# Tuning a minibinder against a Roseovarius azorensis DUF995 protein

Target, a DUF995 domain-containing protein or one domain of it: MRADWNIFDPEEQLVQGNIHKPDFDIASGKEQGLSLKRIDAQEVARMYFGKTWRWEDGHAYFGNNGALTATAENNSVGEGKWYVTGKGELCIEARWSSANYDSVDNKRCWAHAGDNSARIWQTPTSDMRAWHVFEPGKNLINGNPYARRFTHLKRKSDG

Starting binder, 86 residues: MVIITYYVYENGKYVLVGTSENADFSTSAPRVLVRIDSKENDLDEALKTANKIIKKFEEDQGYDAELRPGKTKDGKQRVNILFKKK

Backbone model:
């Protein structure tokens, strides 16, 4: 397993440096009185169409043609595709590369659910207990504002 | 306006079985591909159509779905749905 595939996981960057104790059961979602209902595939797709998902060290653009372009930690770049499952799971399948490391193919998916207060919750499908609040208005930016940075880093990683 | 094209998986490839402006298609094939093409490049209409088809196939016919964006040859919005029987 290559060490840098976890760098491409946006929710890992959101929780980096702070360990919340599991005594607060809000993140569990299913078992402690928080009722989460999966969001329809078309609603999830609408959240991401033509938008950029931004996190601390990276960005991912979800093209209207299904193309995924991204940058991440250590100046790595990702290229591939995105889709949404019928269970409201956003998936990316991308090849990640940088100037210093061989390319790696990677698939990551995130489930989406709503609560009784119209908040949106998200968790990586690799850990269905790691639900966190997802704020599309803060985390998703219209368009592809980092396209030039992607192109620049892509040139540096070619080889 | 959307045009809906249905394919079923048969002998290692997707085979065209029809087009319809209404989503009244039913099959027992293990894998189905549905393409929704928006002539007017209308994403909202295509996604609403996709949602209806996904719900029917998942609820009535026992499939899992993947909604995959795409484009037609002339650059108009397409929504593909890949269905796999559970």
């Amino acid at each position: 397993m290559r060490a840098d595939w976890n760098i491409f996981d946006p929710e890992e960057q959101l929780v980096q440096g702070n360990i919340h104790k599991p005594d607060f059961d809000i993140a569990s979602g299913k078992e402690q009185g928080l009722s989460l209902k999966r969001i329809d595939a078309q609603e999830v797709a609408r959240m991401y169409f033509g938008k950029t998902w931004r996190w601390e060290d990276g960005h991912a653009y979800f093209g209207n043609n299904g193309a995924l372009t991204a940058t991440a930690e250590n100046n790595s770049v990702g290229e591939g595709k995105w889709y949404v499952t019928g269970k409201g799971e956003l998936c990316i399948e991308a090849r990640w590369s940088s100037a210093n490391y061989d390319s790696v193919d990677n698939k990551r998916c995130w489930a989406h659910a709503g609560d009784n207060s119209a908040r949106i919750w998200q968790t990586p499908t690799s850990d269905m207990r790691a639900w966190h609040v997802f704020e599309p208005g803060k985390n998703l930016i219209n368009g592809n504002p980092y396209a030039r940075r992607f192109t620049h880093l892509k040139r540096k990683s070619d080889g | 306006m959307v045009i809906i094209t249905y394919y079923v998986y048969e002998n290692g490839k997707y085979v065209l079985v029809g087009t319809s402006e209404n989503a009244d298609f039913s099959t027992s094939a293990p894998r189905v591909l549905v393409r929704i093409d928006s002539k007017e490049n209308d994403l909202d209409e295509a996604l609403k159509t996709a949602n209806k088809i996904i719900k029917k196939f998942e609820e009535d016919q026992g499939y899992d779905a993947e909604l995959r964006p795409g484009k037609t040859k002339d650059g108009k919005q397409r929504v593909n749905i890949l269905f796999k029987k559970k």

The site combines a target helix carrying Ala41, Gln42, Ala45 and Arg46, nearby Phe49, and strands and loops spanning residues 63–66 and 81–86. The binder meets it mainly with its first helix and fourth strand. Every structure and binding effect here is computed, and none is an experimental measurement.

Each step makes one swap in the current lead, the best binder so far.

## Step 1: Gly70Ser

In what direction, if any, would Gly70Ser move binding?

Prediction: It stays put, and the starting design remains the lead. Glycine and serine at this fourth-strand position both just graze the target's Asn64 and Asn65, so the added hydroxyl seems to find little to do.

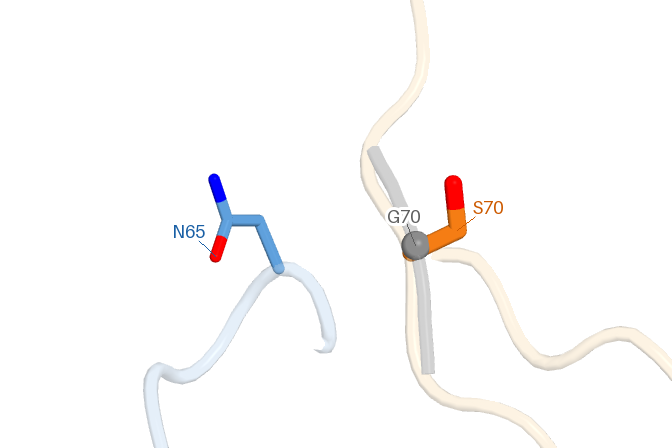
Gly70Ser beside target Asn65, with the old side chain gray, the new one orange and target residues blue. Only one of the repeated predictions is pictured each time, with dashes for its possible hydrogen bonds; the text follows the consensus of the predictions, so the two can differ.

## Step 2: Leu67Asn

What does Leu67Asn mean for binding?

Prediction: Greatly reduced binding, so the lead stands. Leu67, on the fourth strand, rests against the target's Ala41 and Gln42 and shares a backbone hydrogen bond with its Val84. The variant cannot be placed reliably, but a polar amide plausibly makes a poor substitute for leucine's hydrophobic packing.

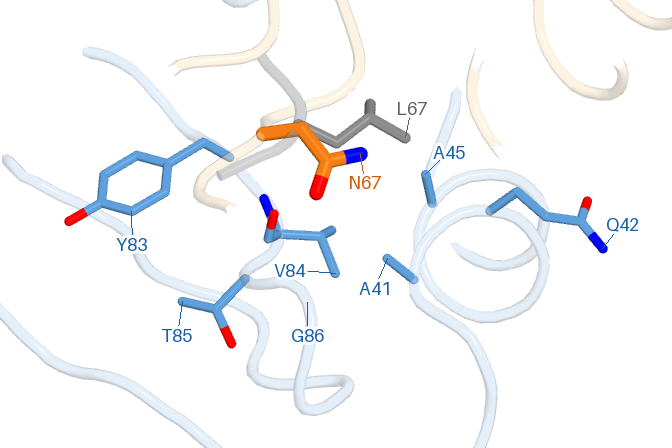
Leu67Asn laid onto the earlier pose, near target Ala41, Gln42, Ala45 and Val84.

## Step 3: Glu66Ile

Would adopting Glu66Ile improve the current lead?

Prediction: No, it is a setback. Both side chains lie against the target's Tyr83 from the fourth strand. Elsewhere, some contacts form while others go, including binder Leu67's with target Gln42. An aromatic neighbor alone apparently does not make a hydrophobic residue preferable.

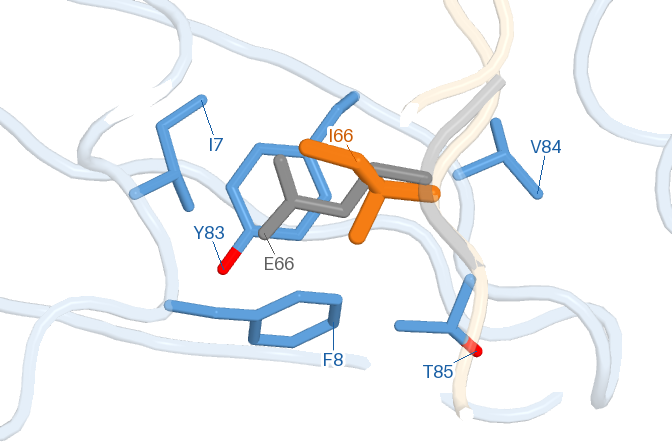
Glu66Ile near target Phe8 and Tyr83, with the old binder laid onto the new pose.

## Step 4: Ala65Lys

Is the Ala65Lys variant a worse binder than the current lead?

Prediction: Yes, far worse, so it is dropped. Ala65, on the fourth strand, forms a backbone hydrogen bond with the target's Gly86. With lysine, no dependable pose emerges. A long, charged side chain may be hard to accommodate where the backbones approach so closely.

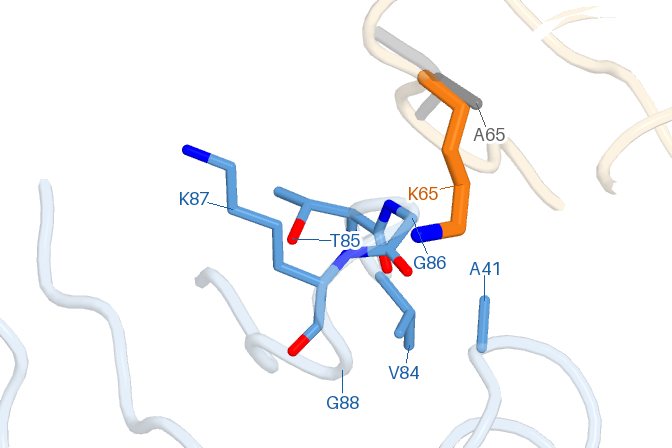
Ala65Lys laid onto the earlier pose, near target Ala41, Gly86 and Lys87.

## Step 5: Asp44Tyr

Is Asp44Tyr tolerated without loss of affinity?

Prediction: Yes, with affinity about unchanged, and the lead stays. Asp44, in the first helix, forms a salt bridge with the target's Arg46, whereas tyrosine only brushes Arg46 and Gln42. The binder shifts, and its Glu66 pairs with target Lys81 as other contacts break. The rearrangement may offset the lost bridge.

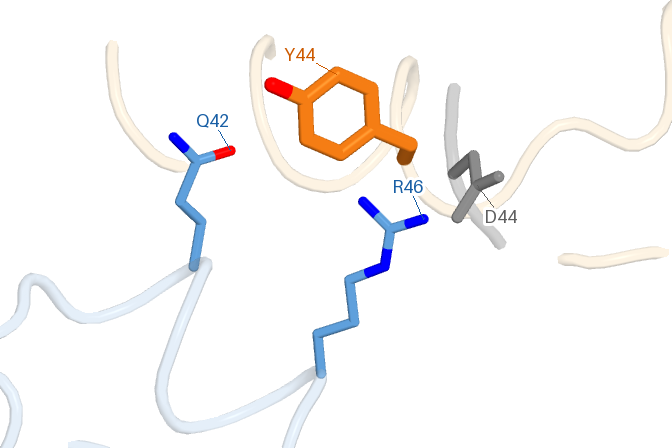
Asp44Tyr beside target Gln42 and Arg46.

## Step 6: Glu66Leu

Suppose Glu66Leu were present. Would the binder become poorer?

Prediction: Yes, poorer, so glutamate stays. Leucine keeps the contact with target Tyr83 and adds Thr85, but the pose moves and binder Leu67 again leaves target Gln42. As with isoleucine, hydrophobic contact seems not to repay the loss of the carboxylate.

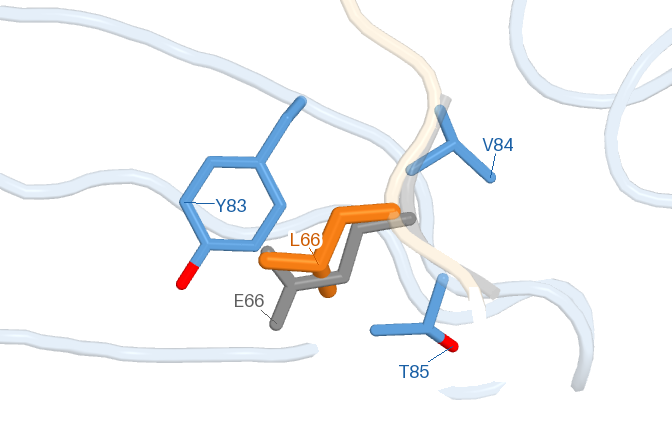
Glu66Leu beside target Tyr83, Val84 and Thr85.

## Step 7: Lys71Leu

Which way, if any, would Lys71Leu move binding?

Prediction: Upward, and this variant becomes the current lead. Lys71, on the fourth strand, lies against the target's Asn64 and Asn65, while leucine keeps only Asn65. The contacts do not explain the gain, though a less flexible, uncharged side chain may cost less to settle against the target.

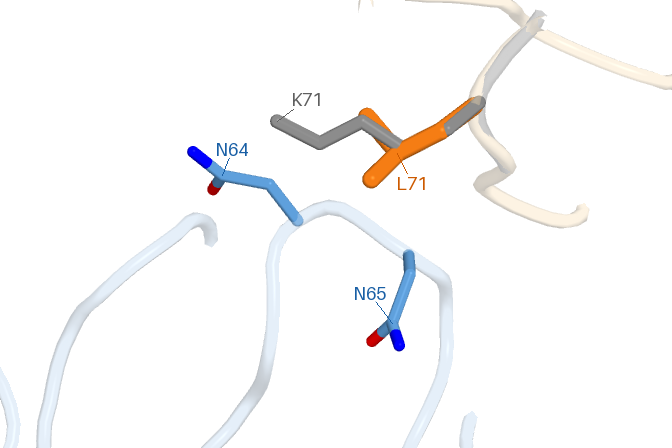
Lys71Leu near target Asn64 and Asn65, with the old binder laid onto the new pose.

## Step 8: Arg35Phe

What is the binding consequence of Arg35Phe?

Prediction: Essentially unaltered binding, so the swap is not kept. Neither residue at this third-strand position holds a lasting contact with the target. Binder Glu58 newly touches target Gly86, to no evident benefit.

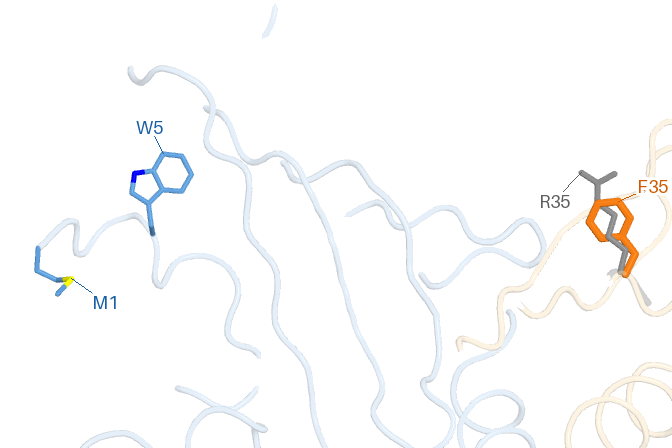
Arg35Phe with target Met1 and Trp5.

## Step 9: Gln77Ile

Would Gln77Ile improve on the current lead?

Prediction: Yes, an improvement, and it joins Leu71 in the lead. Gln77, on the fifth strand, hydrogen-bonds to the backbone of target Asn64, while isoleucine makes no persistent target contact. Binder Leu67 now nestles against target Ala45 and Val84, although other contacts lapse, including binder Ala65's bond to target Gly86. The benefit is probably indirect: isoleucine favors strands and may help seat the sheet.

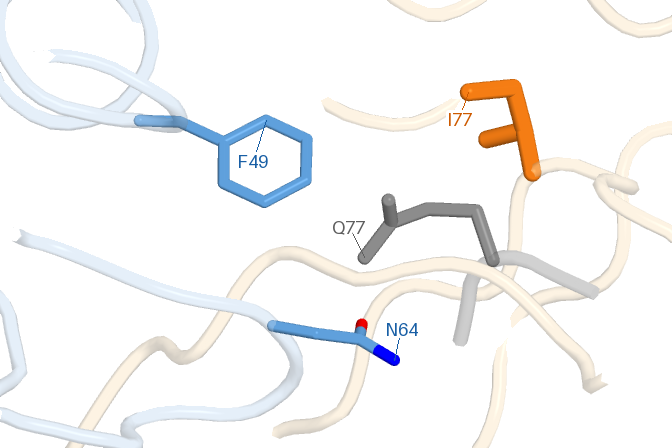
Gln77Ile near target Phe49 and Asn64.

## Step 10: Pro69Gly

Does the Pro69Gly variant bind worse than the current lead?

Prediction: Yes, much worse, so proline stays. Pro69, on the fourth strand, sits against the target's Ala45, Phe49 and Trp82 and shares a backbone hydrogen bond with its Asn65. The glycine variant has no trustworthy pose. Removing the ring likely sacrifices both hydrophobic contact and backbone rigidity.

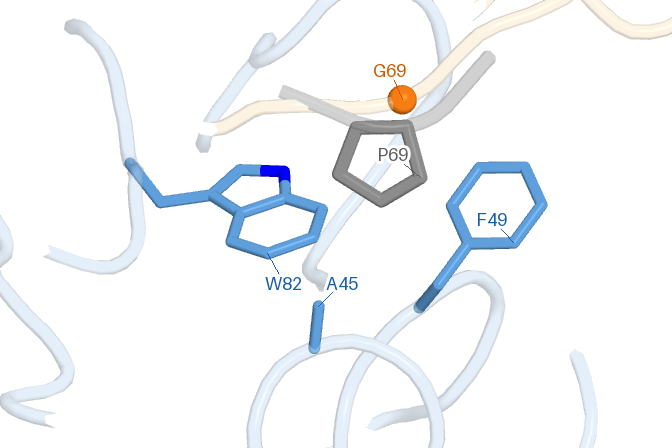
Pro69Gly beside target Ala45, Phe49 and Trp82.

## Step 11: Glu66Ile

With Leu71 and Ile77 in place, is Glu66Ile tolerated without loss of affinity?

Prediction: No, affinity is lost, and the lead holds. Glu66 now forms a salt bridge with target Lys81, despite the like charge of target Glu93 nearby. Isoleucine keeps target Tyr83 and reaches Phe8, but cannot form the bridge. Since replacing glutamate also hurt before that bridge appeared, a broader preference for polarity here seems likely.

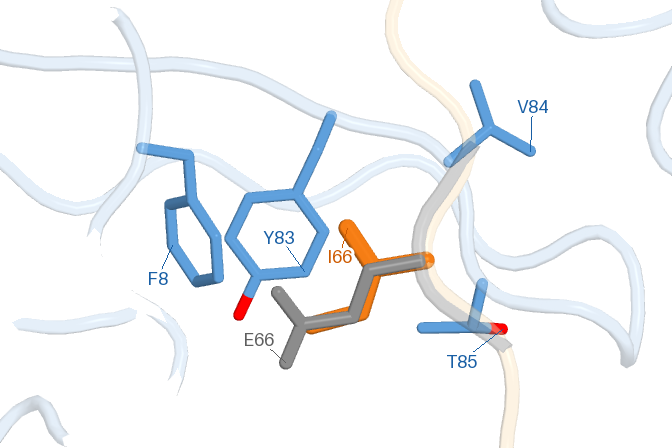
Glu66Ile near target Phe8 and Tyr83, with the old binder laid onto the new pose.

## Step 12: Leu67Thr

Suppose the lead carried Leu67Thr. Would it bind more poorly?

Prediction: Yes, far more poorly, so leucine stays. Threonine preserves the backbone hydrogen bond to target Val84 but loses leucine's packing against Ala41, Ala45 and Val84. Binder Pro69 also parts from target Ala45. Together with the asparagine variant, this suggests that the position needs hydrophobic bulk as well as backbone pairing.

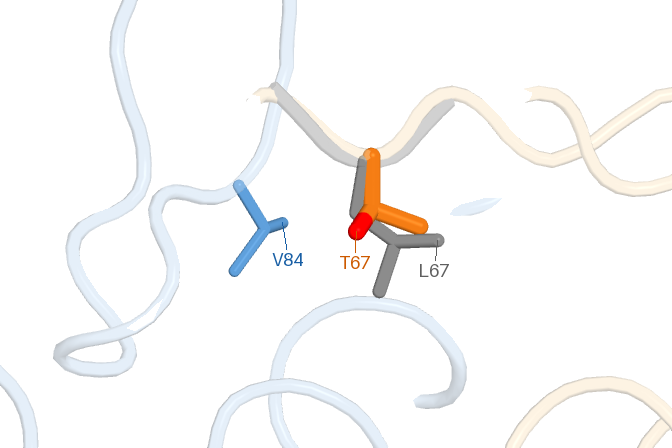
Leu67Thr near target Val84, with the old binder laid onto the new pose.

## Step 13: Leu47Met

In what direction, if any, would Leu47Met shift binding?

Prediction: Downward, so the lead is unchanged. Leu47, in the first helix, leans on the target's Gln42 and Arg46. Methionine keeps Gln42 but trades Arg46 for Ala45. Branched leucine may fit arginine's hydrocarbon stem better than flexible methionine does.

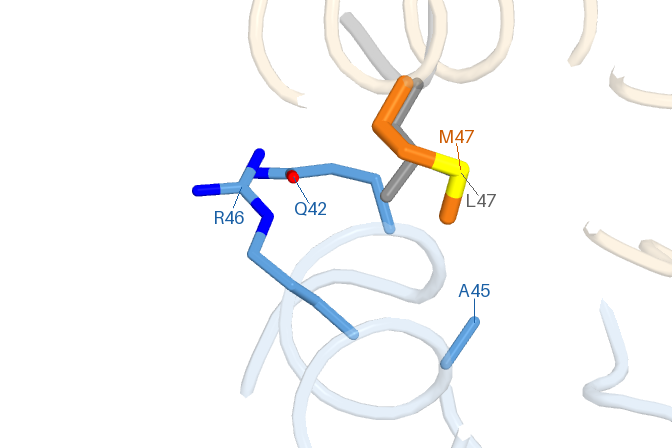
Leu47Met beside target Gln42, Ala45 and Arg46.

## Step 14: Leu71Asn

How does Leu71Asn affect binding?

Prediction: Binding is sharply reduced, so leucine is retained. In the current lead, Leu71 makes a backbone hydrogen bond to target Asn64, whereas asparagine touches Asn65 instead. Some earlier contacts return, but binder Leu67 loses target Ala41 and Val84. With leucine ahead of both lysine and asparagine, nonpolar character seems helpful here despite the polar neighbors.

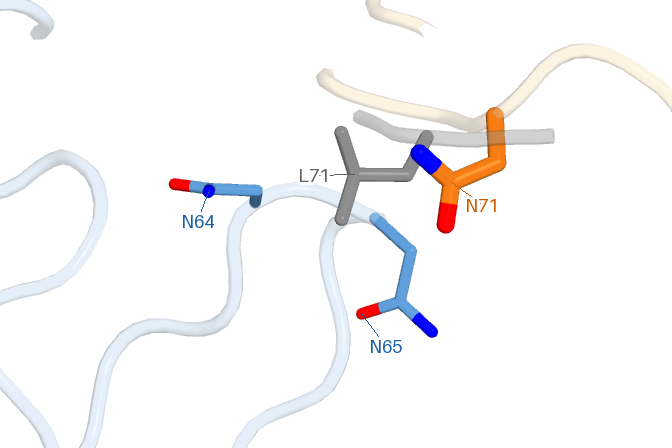
Leu71Asn near target Asn64 and Asn65, with the old binder laid onto the new pose.

## Step 15: Tyr6Leu

Would taking up Tyr6Leu improve the current lead?

Prediction: No, it is a lateral change and is left out. Neither side chain at this first-strand position engages the target steadily, which probably explains the indifference.

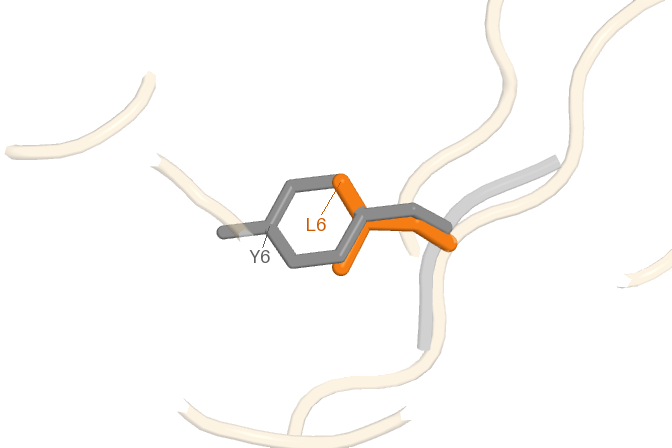
Tyr6Leu, with no target residue close enough to be drawn.

## The resulting design

The best design carries Lys71Leu and Gln77Ile. It is predicted to bind far better than the start, with a confidently modelled interface.

Final binder: MVIITYYVYENGKYVLVGTSENADFSTSAPRVLVRIDSKENDLDEALKTANKIIKKFEEDQGYDAELRPGLTKDGKIRVNILFKKK

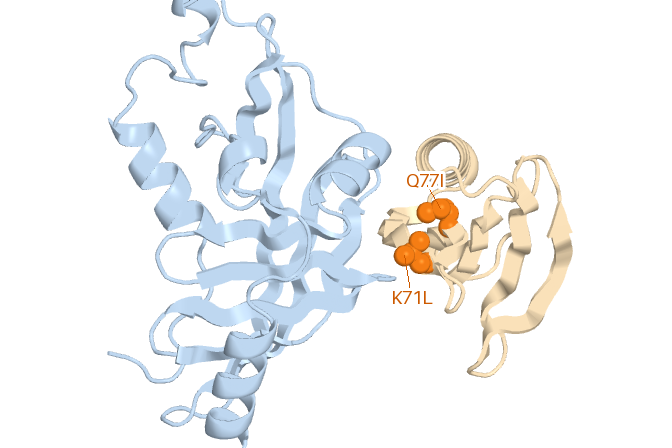
The final complex, with the target pale blue, the binder pale orange and the Lys71Leu and Gln77Ile side chains as orange spheres.

## What this target wants

The predictions favor a binder strand that pairs with the backbone of target Val84 and Asn65 while supplying hydrophobic side chains. Binder Leu67 covers target Ala41, Ala45 and Val84, and binder Pro69 meets target Ala45, Phe49 and Trp82.

Around this core, they favor glutamate at binder position 66 near target Lys81, leucine at 47 against target Gln42 and Arg46, leucine at 71, and isoleucine at 77, probably as indirect support. Binder positions 6, 35, 44 and 70 tolerate the swaps tried without a predicted gain.

The changes to avoid, by these predictions, are above all small polar residues at 67, glycine at 69, lysine at 65 and asparagine at 71. Isoleucine or leucine at 66 and methionine at 47 carry smaller but clear predicted costs.